# Side-chain substitutions in a minibinder against an adenylate/guanylate cyclase domain

The target is the adenylate/guanylate cyclase catalytic domain protein of *Rhodopirellula baltica*.

Target sequence: MVGGVTREVTVMFADIRGFTQFSERLQPEEVLEELNGLLEVMVRCTFEEEGTVDKFIGDAILVLFNAPLDQTDHAERASRVAWRIQEALRSHKSGLSIGIGIHTGQAVVGNVGTPQRMEYTAIGNTVNVASRLCDRALAGEIVVSGEVSQQLSNSFVLEANEPMQVKGIAESLATSRLVGFENAANE

Starting binder sequence: MKYEKEISELADKAIKELEKAGDEETVEQVKSFKEALPAVKDWFGLVKLLNEKLLVIFSLAQQKKSKEGEKIYKEVNKALRKEFKAYFSR

The two are predicted to dock like this:
Amino acid sequence: MVGGVTREVTVMFADIRGFTQFSERLQPEEVLEELNGLLEVMVRCTFEEEGTVDKFIGDAILVLFNAPLDQTDHAERASRVAWRIQEALRSHKSGLSIGIGIHTGQAVVGNVGTPQRMEYTAIGNTVNVASRLCDRALAGEIVVSGEVSQQLSNSFVLEANEPMQVKGIAESLATSRLVGFENAANE
Amino acid sequence: MKYEKEISELADKAIKELEKAGDEETVEQVKSFKEALPAVKDWFGLVKLLNEKLLVIFSLAQQKKSKEGEKIYKEVNKALRKEFKAYFSR
């Protein structure tokens, strides 16, 4: 990590559910069209909250909040993005669905690579935890860690999960599903 | 890109200022960003440009406390938002 800084960030992973089975029913051109439409929604919602698209990982997207821009409300921004993505997909009647995982914690953020080839990213267990939460989210679900839910206002409606065992983490993790959001700003 | 000329001019101005400051590392990154502009043909390419080039510049600027580098991020991001709106309004 070249010039890395440790800071609290919120990490969102969004990943397609049932993609292989869905793609088997379609021509390659149709699969690409559906995938691009889904990615467009995710990127658009992310940019509306000034989130940082770190990278695409196959059919998943990794998004950072509070990096590199300072955002004191980074957990709420991430949760609004996740809600709006799922809302848009329900309205669109796409054959594709996604699961979303969100976690807040410390990470090292900065440029990674050689002086000739650098990319901005976040490194640390926080990123891995968000990925694991995403893996556990069912189609249409948003799973958030306790660290995220503790920072959310009462505009968000949460339902606690049973404590989860997450790959690579010995202790069980407190999580909730985001099941409602009172959207006060339809502007 | 509809706003490529505006973005390229902002990059040129930043390079000139960064050269005066002796920050050759950041100059190289801004040149790399500028060289990538013509290849951007869609929203996916725009996201890659932002992630692989512009964010790298901003991170360097923050590390070095460089006002010039932070300025290019802020100005270019404004222009890129206009590009995103153009791509997504079709």

All structures and binding outcomes described here come from prediction rather than experiment.

## Helix 3 and the target loop at P68

If the binder undergoes F58I, its complex with the target is predicted to form more readily. Position 58 lies on binder helix 3, where phenylalanine rests against target loop residues P68 and L69. Isoleucine reaches the same residues, so the contacts alone do not explain the gain, although a compact aliphatic group may fit the loop more comfortably than a ring. This mutant becomes the parent sequence.

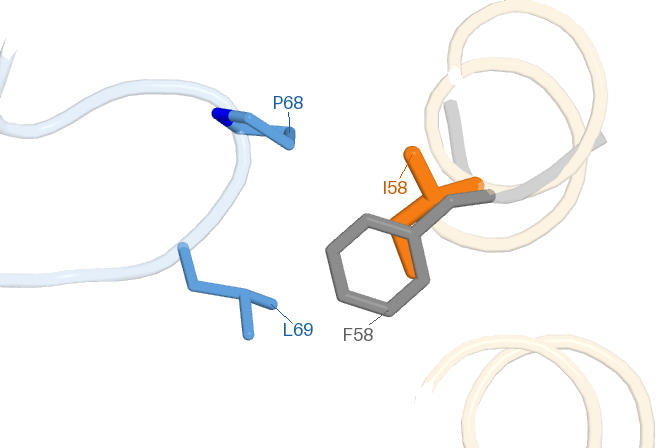
F58I beside target P68 and L69, with the old side chain in gray, the new one in orange and target residues in blue. Throughout, dashed lines are the polar contacts of just the one model drawn; the discussion ignores those that don't recur across predictions.

The computed reading of Q62L is a probable loss in affinity. One helical turn further along, the binder's glutamine donates a hydrogen bond to the backbone of target P68. Leucine still touches the proline but has no donor, which plausibly accounts for the loss. A new hydrogen bond from binder R81 to the backbone of target F47 does not compensate, and Q62 is retained.

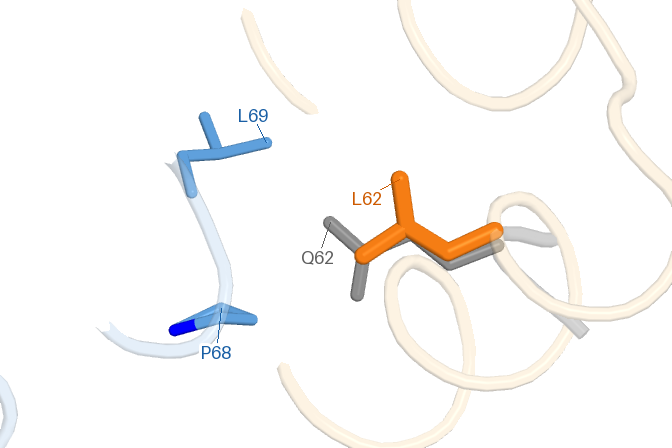
Q62L beside target P68 and L69.

Predicted binding strength for the L55Y mutant is higher than for the parent sequence. Both side chains lie against target T52, P68 and Y120, but with tyrosine present, binder N51 gains hydrogen bonding to the backbone of Y120, including a link between the two main chains. Binder I58 loses contact with target L69, and Q62 fits less snugly against P68. The larger ring may seat helix 3 in a way that favors the new bonding. L55Y is carried forward.

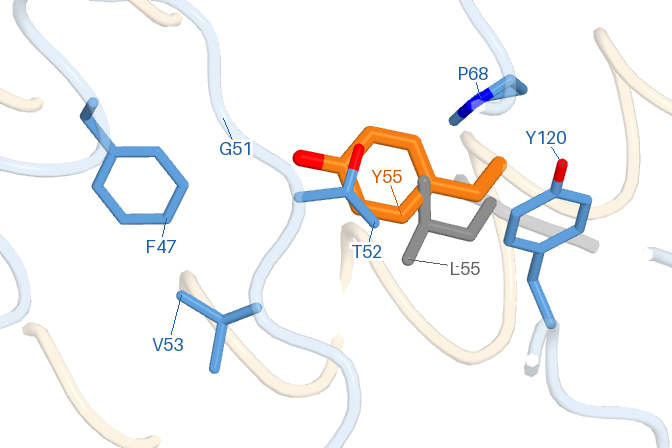
L55Y among target F47, G51, T52, V53, P68 and Y120.

## Target F47 and the neighboring strands

As long as R81E is included, the binder is expected to fall far short of the parent sequence. From helix 4, the arginine hydrogen-bonds to the backbone of target F47, whereas glutamate merely lies against that residue. Binder V47 also loses contact with F47, and binder V56 loses its backbone hydrogen bond to target N111. A carboxylate cannot donate to a carbonyl and is probably repelled by the nearby target E48 and E50. The parent sequence keeps R81.

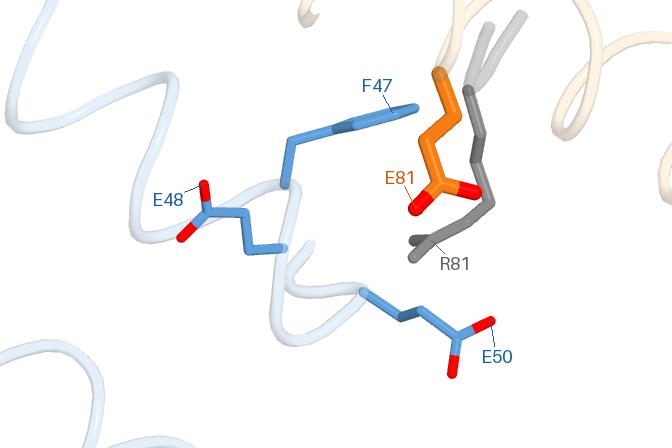
R81E near target F47, E48 and E50.

The F44V+N51H+R81I mutant is predicted to bind the target much worse. Valine at binder position 44 gives up the phenylalanine's contact with target F56. Histidine at 51 hydrogen-bonds to target E119 and the backbone of D54, but lacks the asparagine's links to V53 and Y120. Isoleucine at 81 touches target F47 without the arginine's hydrogen bond. Each substitution removes something plausibly useful, so the loss cannot be assigned to any one, and all are discarded.

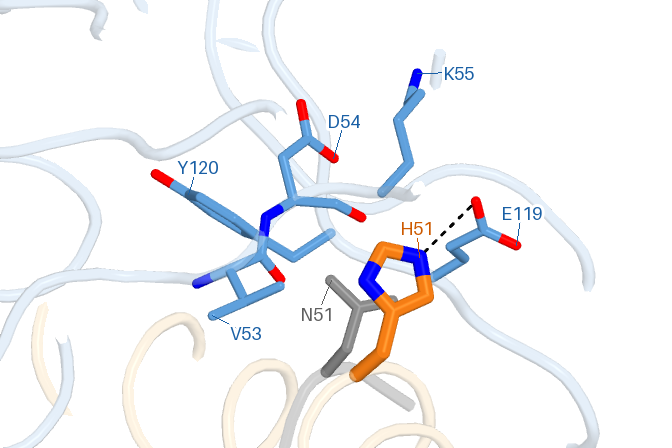
N51H with target V53, D54, K55, E119 and Y120.

## Helix 3 around target N111 and Y120

With S59Y in place, the binder appears in prediction to underperform the parent sequence by a wide margin. The small serine on helix 3 sits against target Y120. The tyrosine mutant yields no reliable bound arrangement, so its contacts cannot be described. A reasonable inference is that the space beside Y120 is too tight for a large ring. Serine stays.

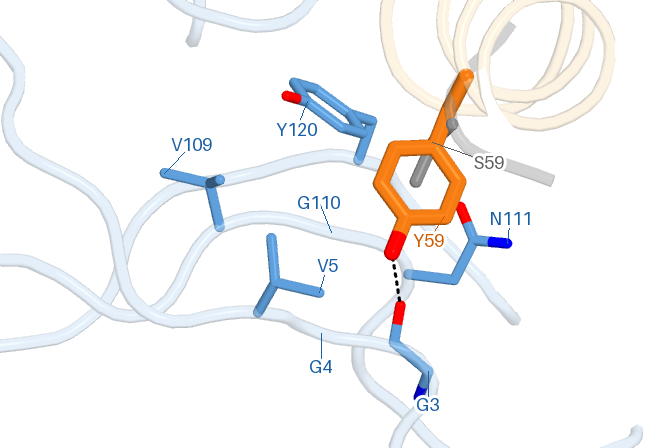
S59Y near target G3, G4, V5, V109, G110, N111 and Y120.

If the binder undergoes K48F, the complex is expected to form about as readily as before. Although position 48 belongs to helix 3, neither lysine nor phenylalanine makes lasting contact with the target. The added hydrophobic surface seems to have no partner to be buried against, and the substitution is not adopted.

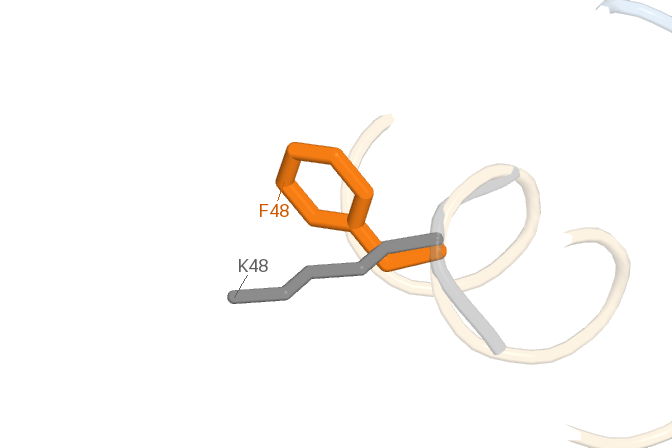
K48F, with no target residue near enough to be drawn.

For L60F+Q62R+F88L, the prediction points to a large loss in affinity. Binder L60 only grazes target N111, while phenylalanine there reaches V2, N111 and M118. Arginine at 62 preserves the hydrogen bond to the P68 backbone and forms a salt bridge with target D70, but approaches the like charge of target R7. On helix 4, leucine at 88 keeps the contact with target R44 and gives up E40 and V43. Binder V47 also parts from target V43 and F47, and binder Y55 from P68.

The new contacts may be outweighed by repulsion or by looser hydrophobic packing, but these causes cannot be separated. The parent sequence is unchanged.

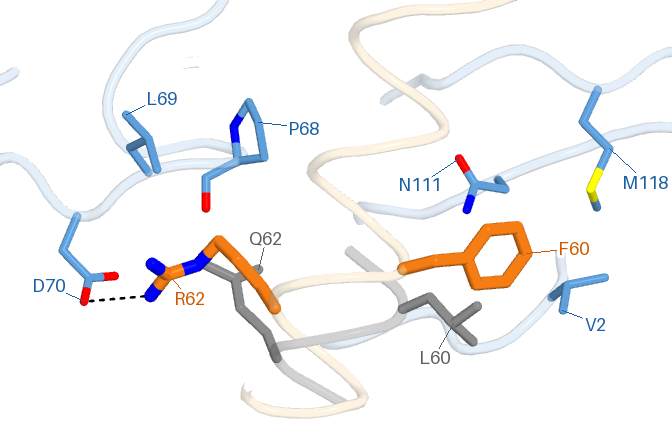
Q62R and L60F with target V2, P68, L69, D70, N111 and M118.

Modelled binding strength for the S59N mutant is level with that of the parent sequence. Asparagine keeps the serine's contact with target Y120 and extends to N111. Taken with the tyrosine mutant, this suggests that the site accepts a modestly larger polar side chain without rewarding it. S59 is retained.

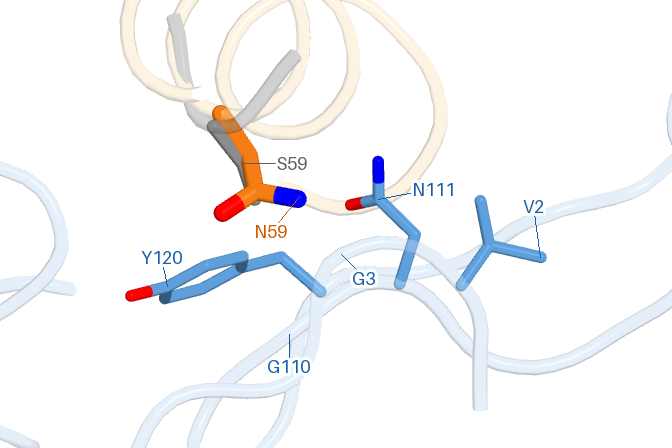
S59N near target V2, G3, G110, N111 and Y120.

## Helix 4 and the margins of the interface

As long as E52N+Q63F+N77Y is included, the binder is predicted to outbind the parent sequence. Binder position 52 only brushes target M118 and E119 before and after, though asparagine removes a negative charge near that glutamate. At 63, phenylalanine still lies against target G3 but forfeits the glutamine's hydrogen bond to its backbone. On helix 4, tyrosine at 77 has only glancing contact with target E50, as did asparagine. These contacts do not clearly explain the gain or single out a substitution, and all three enter the parent sequence.

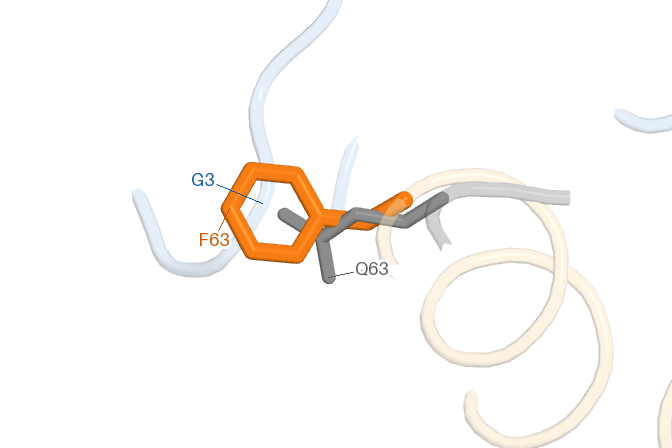
Q63F beside target G3.

The Y73F mutant is predicted to bind the target better. The tyrosine on helix 4 leans on target L69, whereas the phenylalanine has no persistent target contact in this model. Elsewhere, binder Q29 gains a hydrogen bond to the backbone of target P115, and binder W43 one to target E40. Removing the hydroxyl may allow the binder to settle slightly differently, but the local contacts offer no explanation. Y73F is carried forward.

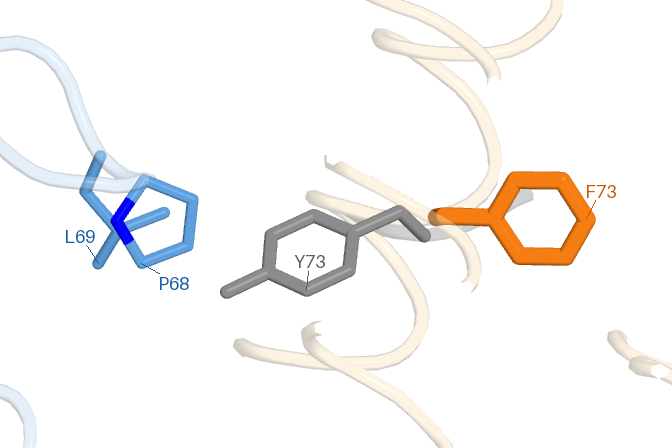
Y73F near target P68 and L69.

With S59N introduced into this newer background, the binder is computed to match the parent sequence. Serine touches target Y120, while asparagine also touches N111 and now hydrogen-bonds to the backbones of target V2 and G3. The bond between binder W43 and target E40 disappears. Hydrogen bonds to a chain end, which is probably mobile and well hydrated, may be worth little. Serine again remains.

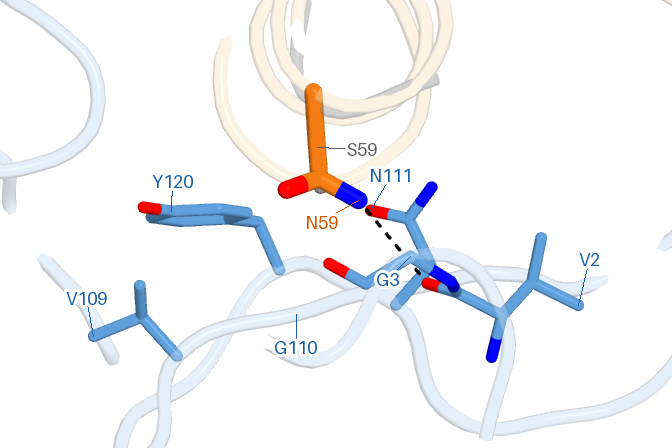
S59N among target V2, G3, V109, G110, N111 and Y120.

If the binder undergoes Y77Q, the complex is predicted to form far less readily. In the current parent sequence, the tyrosine lies against both target E50 and L69. Glutamine retains only L69, and binder R81, a turn away, loses its hydrogen bond to the backbone of target F47. The ring may both bridge the two target loops and help position the arginine. Y77 is kept.

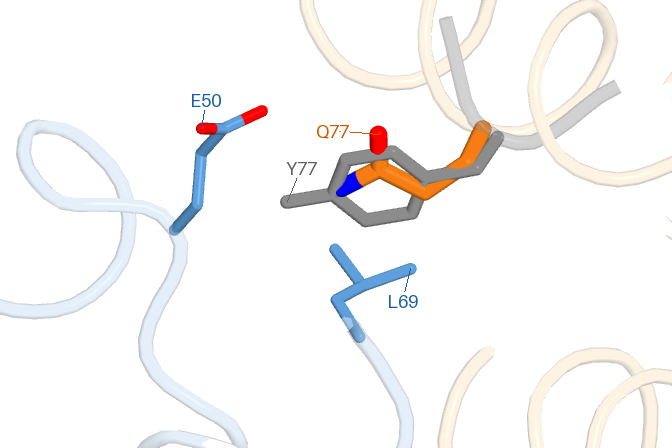
Y77Q with target E50 and L69.

The likely effect of Q62M, as modelled, is a loss in affinity. Methionine replaces the glutamine's hydrogen bond to the backbone of target P68 with only faint contacts to R7, P68 and D70. As with leucine, a nonpolar side chain of similar size seems unable to stand in for the donor, and the mutant is set aside.

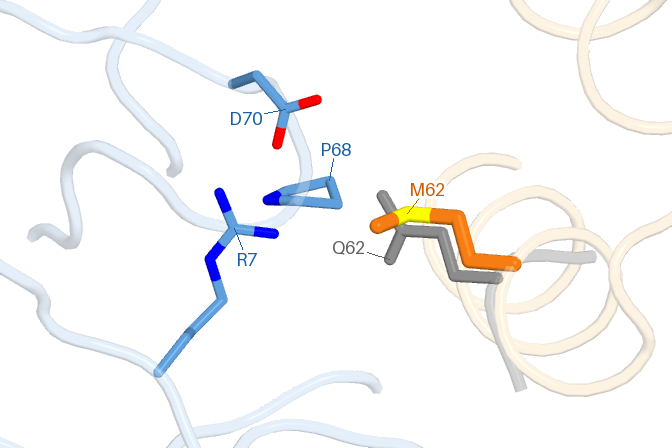
Q62M near target R7, P68 and D70.

Computed binding strength for the Y77R mutant is far lower than for the parent sequence. Arginine keeps the tyrosine's contact with target L69 and forms a salt bridge with target E50. However, the hydrogen bonds from binder R81 to target F47 and from binder W43 to target E40 are both lost. Since glutamine at 77 also costs the R81 bond, the ring's shape probably matters more here than complementary charge. Tyrosine remains.

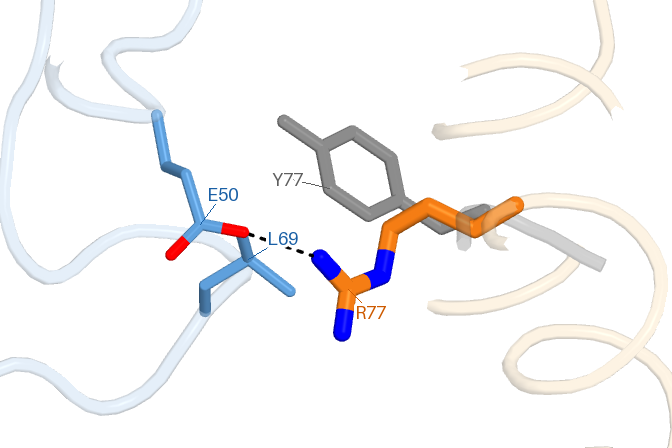
Y77R with target E50 and L69.

As long as F84M is included, the binder is expected to outperform the parent sequence. Both side chains reach from helix 4 to target F47. With methionine, binder F88 also meets F47, binder Y77 hydrogen-bonds to target E50, and binder S59 hydrogen-bonds to target N111. A flexible, unbranched side chain may mold around the target's ring and let neighboring residues close in. This mutant becomes the parent sequence.

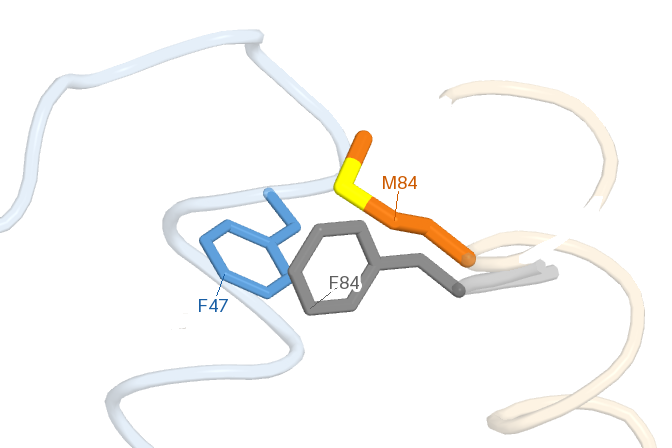
F84M against target F47.

The Q29T mutant is predicted to bind the target about as well as the parent sequence. The glutamine on binder helix 2 hydrogen-bonds to the backbone of target P115, while the shorter threonine makes no sustained contact. This peripheral bond apparently contributes little, and the substitution is not adopted.

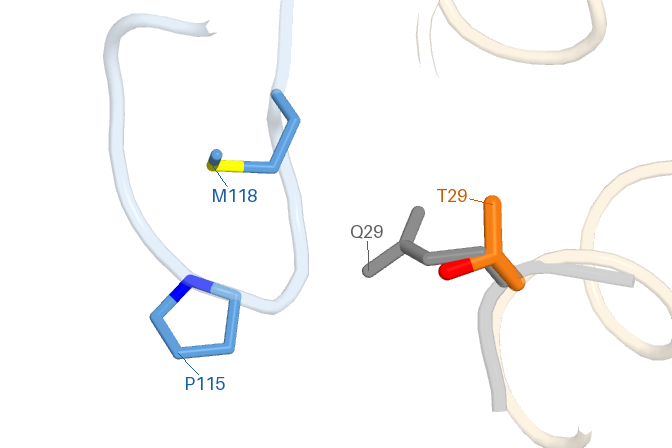
Q29T near target P115 and M118.

## What the target asks of a binder

The best design carries E52N+L55Y+F58I+Q63F+Y73F+N77Y+F84M. It is predicted to bind far better than the starting design, and its interface is modelled with confidence.

Final binder sequence: MKYEKEISELADKAIKELEKAGDEETVEQVKSFKEALPAVKDWFGLVKLLNNKLYVIISLAQFKKSKEGEKIFKEVYKALRKEMKAYFSR

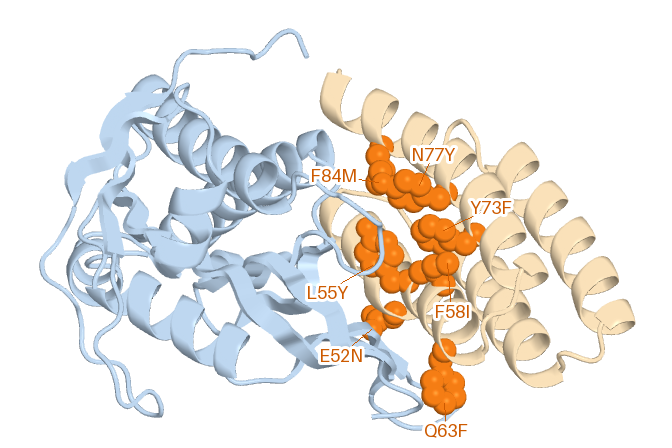
The final complex, with the target in pale blue, the binder in pale orange and side chains that differ from the start as orange spheres.

The predictions favor hydrophobic cover over target L39, V43, F47, V53 and F56, supplied by binder W43, F44, V47, L50, M84 and F88. Of these positions, only 84 is varied alone, and it prefers methionine to phenylalanine. Around target P68 and L69, the favored binder residues are tyrosine at 55, isoleucine at 58, phenylalanine at 73 (which touches L69 in the final model) and tyrosine at 77, which also bonds to target E50.

The favored polar contacts are largely with the target's backbone. Binder N51 links to V53, D54 and Y120, binder Q62 to P68, and binder R81 to F47. Single substitutions support keeping a donor at 62 and 81, while the case for N51 is less direct. Binder V56 adds a main-chain bond to target N111, and neighboring position 59 suits a small polar residue, serine or asparagine.

The predictions argue against a bulky ring at binder position 59, leucine or methionine at 62, an acid at 81, and glutamine or arginine at 77. The substitutions tried at 29 and 48 make little difference. A new salt bridge or hydrogen bond does not by itself raise predicted affinity, particularly when established contacts around target F47 are lost with it.